Researcher: The starting design is a 65-residue minibinder against an alanine acetyltransferase from Pseudoalteromonas, possibly one domain of it.

Target: MEFATERLVIRPIRHRDSNQLLHLLNLPQVKAYNDYGDSLTDIDLKCMIQMDIERFYERVGGRFCLVCKQSNLIIGCIGFYREDGDIDGIYLGYELAPEHWGNGIMYEALNHLLKQKKQLPFSGTTVLARVSPENQRSLRLLVRLGFGYVSEGLYRLVL

Starting design: ENLADFPRPGTNRELFRVFRAALLAIFREHGAFDMTDAVVEEFSEVVKIFLRAMATGESPAEVAR

Modelled complex:
């Protein structure tokens, strides 16, 4: 399962990606939004990657990496995650390397990916995003993608 | 207050801790600290059981039967 945009290749993560993902997720500006509080380790990535591989097989989400066509490096990721007891809704998360912020890259990726519908690794029609009110960059992105306000910190897109 | 489990997609902090401990135990049993085919096969079964338990409301033990 692989998608291409103007600037990106979008594909499921795999264990081969571990070192690049570890570097990306431990960048200070990316880590500031990480809920672990500490830097991630190699074992953390092995665990995370295998969990996401199993999500793909079980059709309950998974994580895609964003590969820059120009550099051939992983510059971001997009994840879909089912919460316990949720049948229709799936949560969306994403990260992008700071040097790529402000260039429309995450919009390019998400706009393309969310249009793939039945090729997406989950059933149901509802995509949810939790975003803190102070994260205005993320909020503007979600609104541009067509997400609607549900409640404080929660946005929704019906596919 | 732990925002790690609430605002971040992709990981349940407690599940992650359980799976990390399981992976370390599997590594020790196999004498390998890399995701070999044998390690992946055993670890993926653990993860699959818990993902199915979350989807159905069954316990992991019930799913594993």
């Amino acid at each position: 399962m692989e998608f291409a945009t103007e600037r990106l290749v979008i594909r499921p993560i795999r264990h081969r990606d571990s070192n690049q993902l570890l570097h990306l997720l431990n960048l200070p500006q990316v880590k500031a939004y990480n809920d672990y509080g500490d830097s991630l380790t190699d074992i953390d990535l092995k665990c995370m990657i295998q969990m996401d591989i199993e999500r793909f097989y079980e059709r309950v989400g998974g994580r895609f990496c964003l590969v820059c066509k120009q550099s051939n490096l992983i510059i971001g990721c997009i994840g879909f995650y089912r919460e316990d007891g949720d049948i229709d809704g799936i949560y969306l998360g994403y990260e992008l390397a700071p040097e790529h912020w402000g260039n429309g890259i995450m919009y390019e990726a998400l706009n393309h990916l969310l249009k793939q519908k039945k090729q997406l690794p989950f059933s149901g029609t509802t995509v949810l995003a939790r975003v803190s009110p102070e994260n205005q960059r993320s909020l503007r992105l979600l609104v541009r993608l067509g997400f609607g306000y549900v409640s404080e910190g929660l946005y929704r897109l019906v596919l | 207050e732990n925002l790690a489990d609430f605002p971040r997609p992709g990981t349940n902090r407690e599940l992650f801790r359980v799976f990390r401990a399981a992976l370390l135990a599997i590594f020790r049993e196999h004498g390998a600290f890399d995701m070999t085919d044998a390690v992946v096969e055993e670890f993926s079964e653990v993860v699959k059981i818990f993902l199915r338990a979350m989807a159905t409301g069954e316990s992991p033990a019930e799913v594993a039967r």

How does the binder sit?

Modeller: All structures and binding outcomes here are computed, not measured. On the binder's first helix, Phe16, Phe19, Leu23 and Leu24 cover a patch around target Ile43, Cys47, Met48 and Met51, while binder Arg20 pairs with target Asp44. The second helix runs along target Gln50, Glu54 and Glu58. Each variant is compared with the working design, the best so far.

Researcher: Do p.Phe6Tyr and p.Arg20Val together make a better or a worse binder?

Modeller: A far worse one, as predicted, with no reliable pose. Binder loop residue Phe6 has no steady contact, whereas Arg20 touches target Ile43 and bridges to Asp44. Valine cannot form that salt bridge, a plausible cause, though neither mutation is isolated.

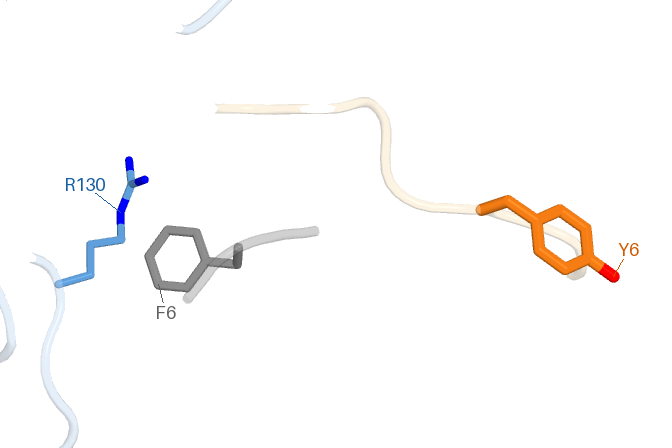
The p.Phe6Tyr site near target Arg130, overlaid on the earlier pose, with the old side chain gray, the new orange and target residues blue. Here and below, any dashes link polar atoms that lie close in one sampled model; the discussion ignores those that don't recur across predictions.

Researcher: Rate p.Met35Glu: helps, hurts, or neutral?

Modeller: It hurts predicted binding badly. This loop methionine rests against target His15 and Lys46. Glutamate might seem a good partner for lysine, but the variant finds no convincing placement, suggesting that nonpolar packing matters more here.

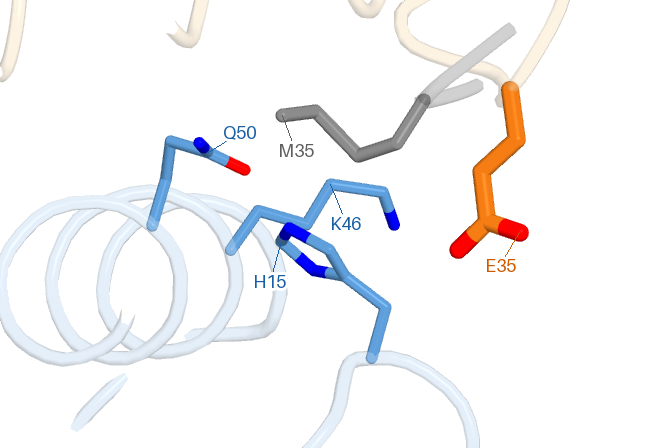
The p.Met35Glu site on the earlier pose, with target His15, Lys46 and Gln50.

Researcher: What is the expected affinity change for p.Ser44Asp?

Modeller: A large decrease, leaving the pose uncertain. Ser44, on the binder's second helix, lies against target Glu54, so aspartate probably forces two negative charges together.

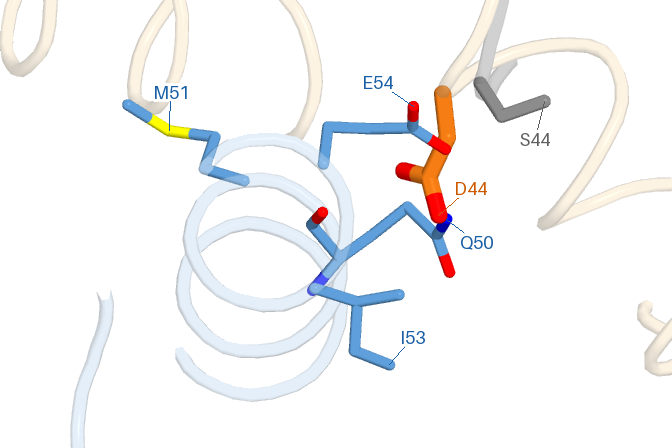
The p.Ser44Asp site on the earlier pose, with target Gln50, Met51, Ile53 and Glu54.

Researcher: Say whether p.Gly10Lys with p.Ser44Lys raises binding.

Modeller: It doesn't; predicted binding drops sharply and no dependable pose emerges. Binder loop residue Gly10 has no steady contact to lose. Lysine at 44 would complement target Glu54 in charge but may be too bulky, although either mutation could be responsible.

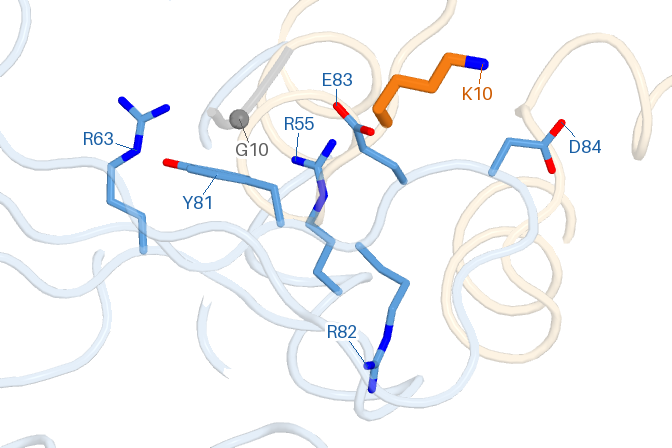
The p.Gly10Lys site on the earlier pose, with target residues including Arg55, Glu83 and Asp84.

Researcher: Does p.Gly10Arg make the binder better or worse?

Modeller: Better, by prediction, and it becomes the working design. Unlike glycine, Arg10 forms a backbone-to-backbone hydrogen bond with target Asp84. The pose shifts: binder Arg8 gains a salt bridge to that aspartate, and binder Asn12 reaches target Tyr81 and Glu83, while binder Phe27 leaves target Lys46. The benefit may come from reseating the loop as a whole.

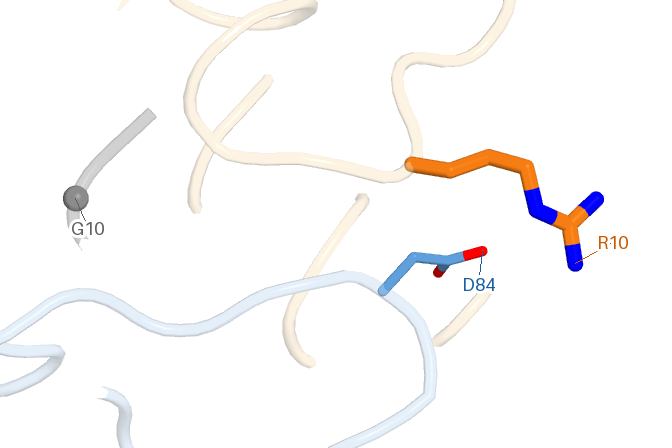
The p.Gly10Arg site beside target Asp84, with the old binder overlaid on the new pose.

Researcher: Do p.Phe16Ile and p.Arg20Met help, hurt, or change nothing?

Modeller: They hurt greatly in the prediction, which cannot place the binder reliably. Binder Phe16 spans target Tyr36, Asp44, Cys47, Met48 and Met51. Isoleucine would probably cover less, and methionine lacks Arg20's charge for target Asp44. Their shares of the loss cannot be separated.

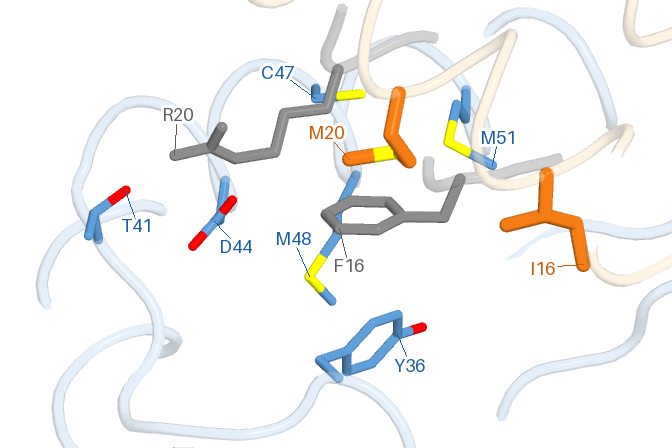
The p.Phe16Ile and p.Arg20Met sites on the earlier pose, with target residues including Tyr36, Asp44 and Met48.

Researcher: How is affinity expected to change with p.Leu23Ile?

Modeller: It falls steeply, with no trustworthy pose. Binder Leu23 sits against target Lys46 and Cys47. Isoleucine is the same size but branches nearer the backbone, which may spoil the fit or strain the first helix.

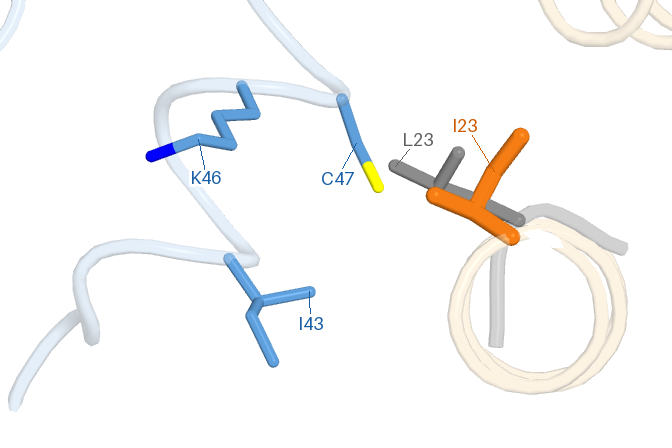
The p.Leu23Ile site, with target Ile43, Lys46 and Cys47.

Researcher: Does p.Ser44Tyr raise binding?

Modeller: No, modelled binding is far lower and the placement unresolved. In the working design, Ser44 hydrogen-bonds to target Gln50 and Glu54. Tyrosine carries its hydroxyl much farther out. Together with the aspartate and lysine variants, this suggests room for only a small side chain.

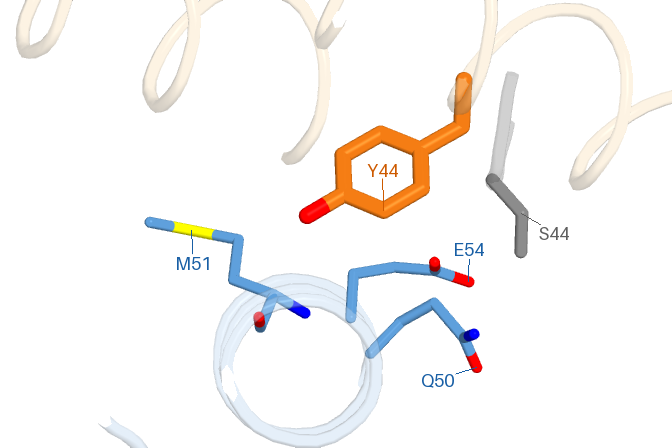
The p.Ser44Tyr site on the earlier pose, with target Gln50, Met51 and Glu54.

Researcher: Is the binder better or worse with p.Phe16Ile and p.Asp34Gly?

Modeller: Far worse, as predicted, with no settled pose. Binder Asp34 has no steady contact, though glycine could loosen its loop. Both variants that remove the broadly packed Phe16 ring fare badly, which implicates it without isolating it.

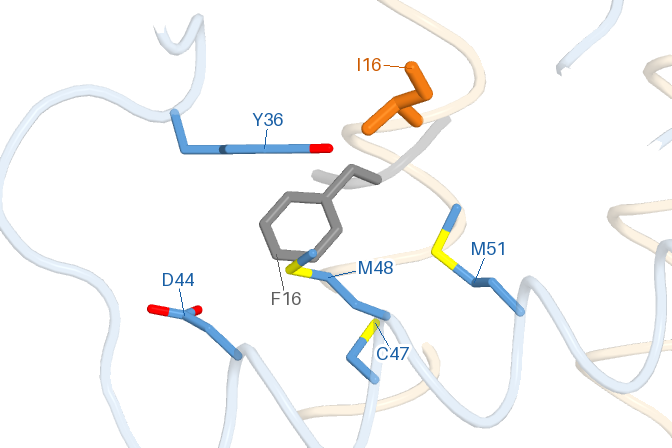
The p.Phe16Ile site on the earlier pose, with target Tyr36, Asp44, Cys47, Met48 and Met51.

Researcher: Rate p.Phe43Arg: helps, hurts, or neutral?

Modeller: It hurts computed binding severely, and the pose is in doubt. From the binder's second helix, Phe43 lies on target Cys47 and Gln50. Arginine probably sacrifices that aromatic packing and buries an unpaired charge.

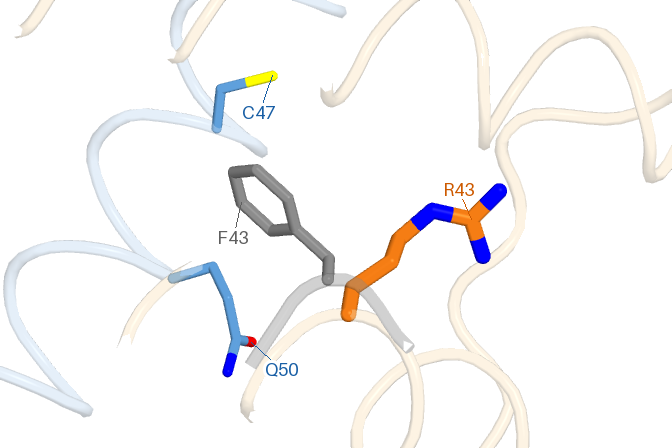
The p.Phe43Arg site, with target Cys47 and Gln50.

Researcher: What affinity change is expected from p.Val40Tyr with p.Met54Asn?

Modeller: A decrease. On the binder's second helix, Val40 only grazes target Gln50, while tyrosine reaches target His15. Asparagine trades Met54's packing against target Glu83 and Asp84 for hydrogen bonds to the backbone of target Arg82 and Gly85. Binder Arg10 gains a salt bridge, but contacts with target Lys46 and Glu54 are lost elsewhere, perhaps outweighing the gains. Either mutation could be the cause.

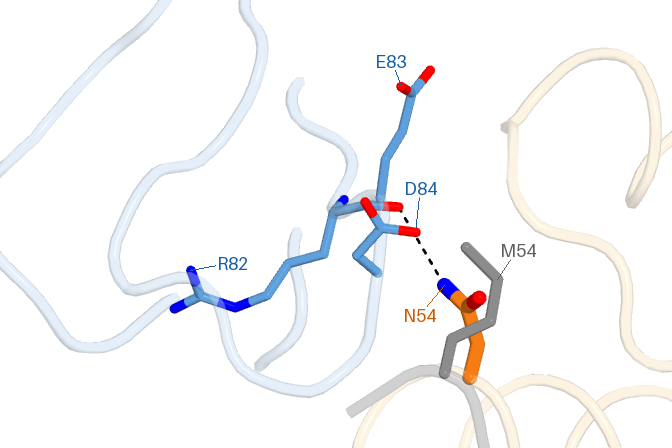
The p.Met54Asn site, with target Arg82, Glu83 and Asp84.

Researcher: Say whether p.Phe27Met with p.Lys48Arg raises binding.

Modeller: It does in the prediction, and both join the working design. Binder Met27 touches target Ile43, as phenylalanine does. Binder Arg48 keeps lysine's contact with target Glu58 and adds a salt bridge to Glu54. Binder Asp34 now pairs with target Lys46, albeit near the like-charged target Asp42, and some first-helix contacts lapse. The new bridges may explain the gain, but neither mutation can take sole credit.

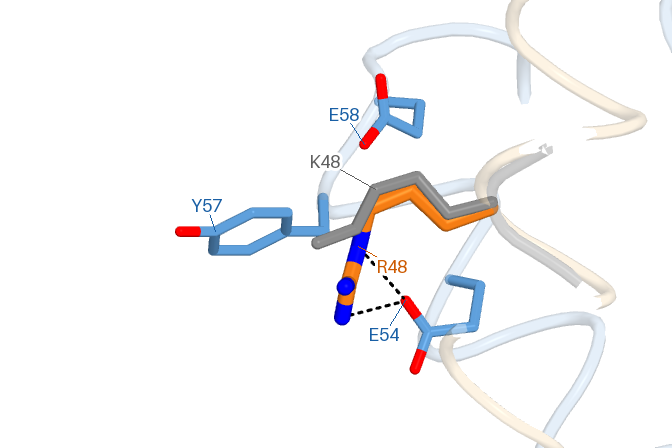
The p.Lys48Arg site, with target Glu54, Tyr57 and Glu58.

Researcher: Does p.Phe19Ser give a better or a worse binder?

Modeller: A better one, as modelled, so it is carried forward. Serine still touches target Met51, and binder Val47 now does too. Binder Asn12 regains its hydrogen bond to target Glu83, though binder Met54 leaves target Asp84. Removing the ring may let both helices settle around the target methionine.

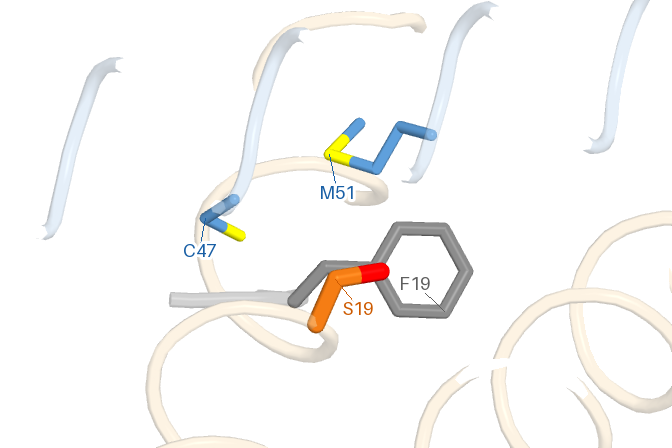
The p.Phe19Ser site, with target Cys47 and Met51.

Researcher: Are p.Val47Ile and p.Arg48Val together helpful, harmful, or neutral?

Modeller: Very harmful to predicted binding, with no credible pose. Binder Val47 fits against target Met51 and Glu54, where isoleucine may crowd. Valine at 48 cannot bridge to target Glu54 and probably falls short of Tyr57 and Glu58. Either or both could matter.

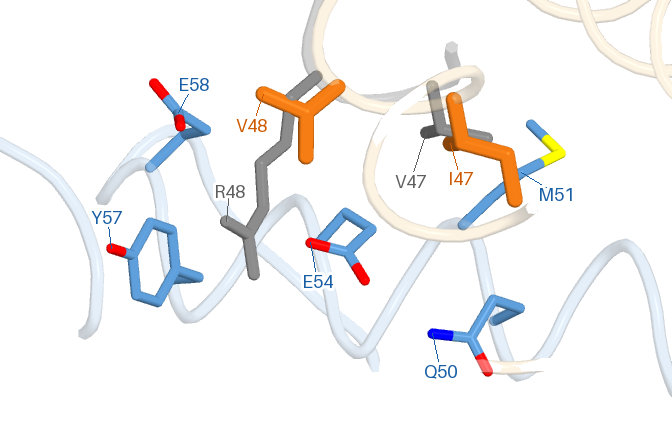
The p.Val47Ile and p.Arg48Val sites on the earlier pose, with target residues including Met51, Glu54 and Glu58.

Researcher: What is the expected affinity change for p.Met54Tyr?

Modeller: A decrease. Tyrosine keeps methionine's contact with target Glu83, and adds packing on target Asp84 and a hydrogen bond to its backbone. However, binder Arg10 loses its hold on that aspartate, and binder Asn12 swaps a hydrogen bond from target Arg55 to Arg82. The ring may displace a more useful loop contact.

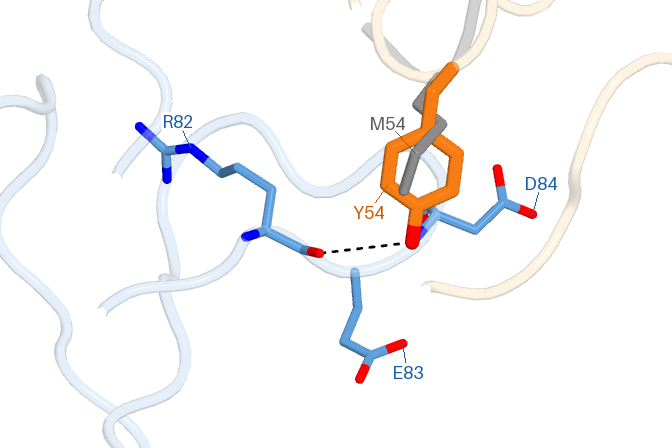
The p.Met54Tyr site, with target Arg82, Glu83 and Asp84.

Researcher: Do p.Glu1Val and p.Val40Arg raise binding?

Modeller: They are predicted to, and both enter the working design. Where binder Val40 merely brushes target Gln50, arginine lies against both it and His15, although binder Met35 loses contact with that glutamine. Binder position 1 has no steady contact either way, so arginine's reach is the likelier explanation, though it is not tested alone.

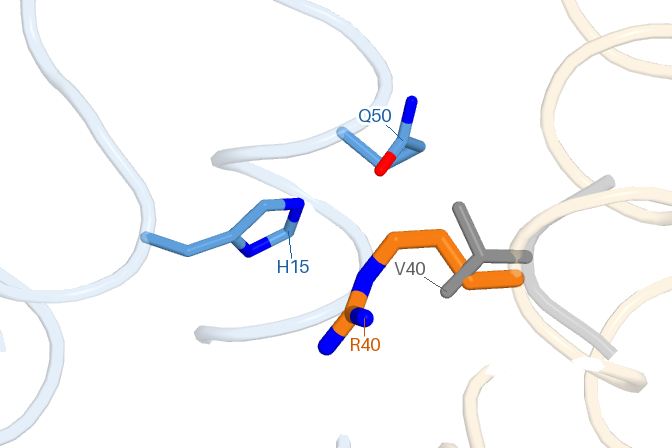
The p.Val40Arg site, with target His15 and Gln50.

Researcher: Do p.Leu15Tyr and p.Ser19Tyr make the binder better or worse?

Modeller: Far worse, by prediction. Binder Leu15 and Ser19 both rest on target Met51. Tyr19 keeps that contact, but Tyr15 only skims it and binder Val47 loses it. Despite new contacts elsewhere, the two rings together probably overcrowd this spot.

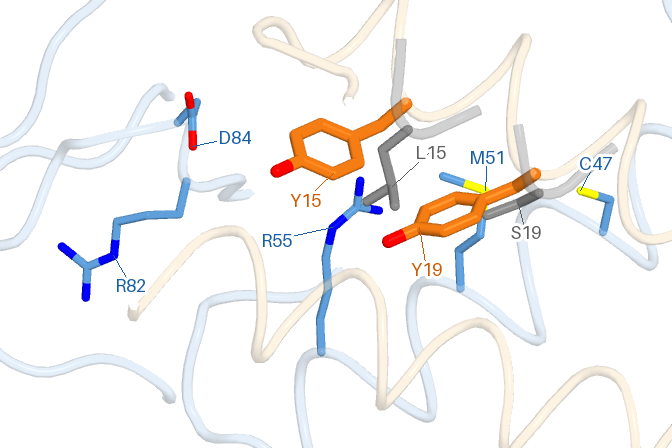
The p.Leu15Tyr and p.Ser19Tyr sites, with target residues including Met51, Arg82 and Asp84.

Researcher: Rate p.Met27Leu: helps, hurts, or neutral?

Modeller: About neutral in the prediction, so the working design keeps Met27. Leucine touches target Ile43 more lightly than methionine does, suggesting that close packing there matters little.

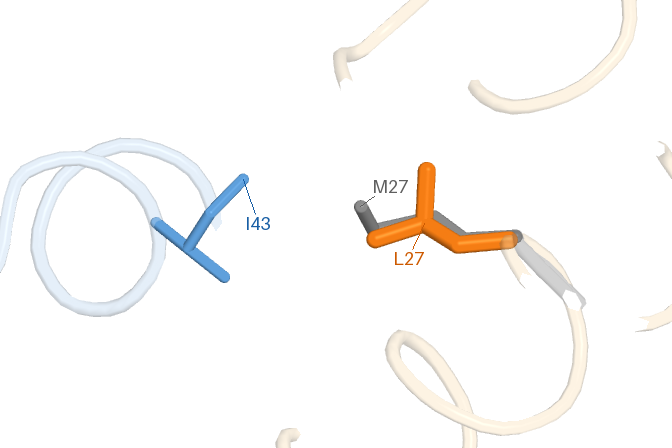
The p.Met27Leu site, with target Ile43.

Researcher: Which design is best overall?

Modeller: The one carrying p.Glu1Val, p.Gly10Arg, p.Phe19Ser, p.Phe27Met, p.Val40Arg and p.Lys48Arg. It is predicted to bind far better than the start, with a confidently modelled interface.

Final design: VNLADFPRPRTNRELFRVSRAALLAIMREHGAFDMTDAVREEFSEVVRIFLRAMATGESPAEVAR

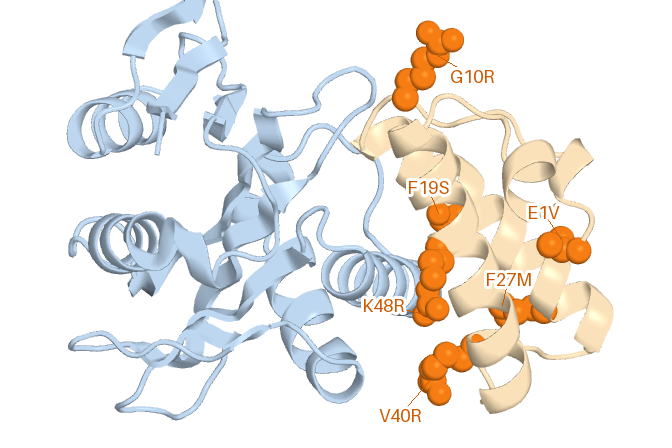
The whole final complex, with the target pale blue, the binder pale orange and side chains that differ from the start as orange spheres.

Researcher: What does this target want from a binder?

Modeller: The predictions favor a nonpolar core of binder Leu15, Phe16, Leu23, Phe43 and Val47 over target Cys47 and Met51, with small serines at binder positions 19 and 44. Around it, they favor arginines: at 20 for target Asp44, at 48 and 52 for target Glu54 and Glu58, at 8 and 10 by target Asp84, and probably at 40 against target His15 and Gln50. Methionine suits binder positions 35 and 54, while 27 accepts methionine or leucine.

On the binder, they argue against acids at 35 or 44, arginine at 43, isoleucine at 23 and bulky rings at 19, 44 or 54. Less directly, the paired mutations warn against giving up the ring at 16 or the salt bridges at 20 and 48.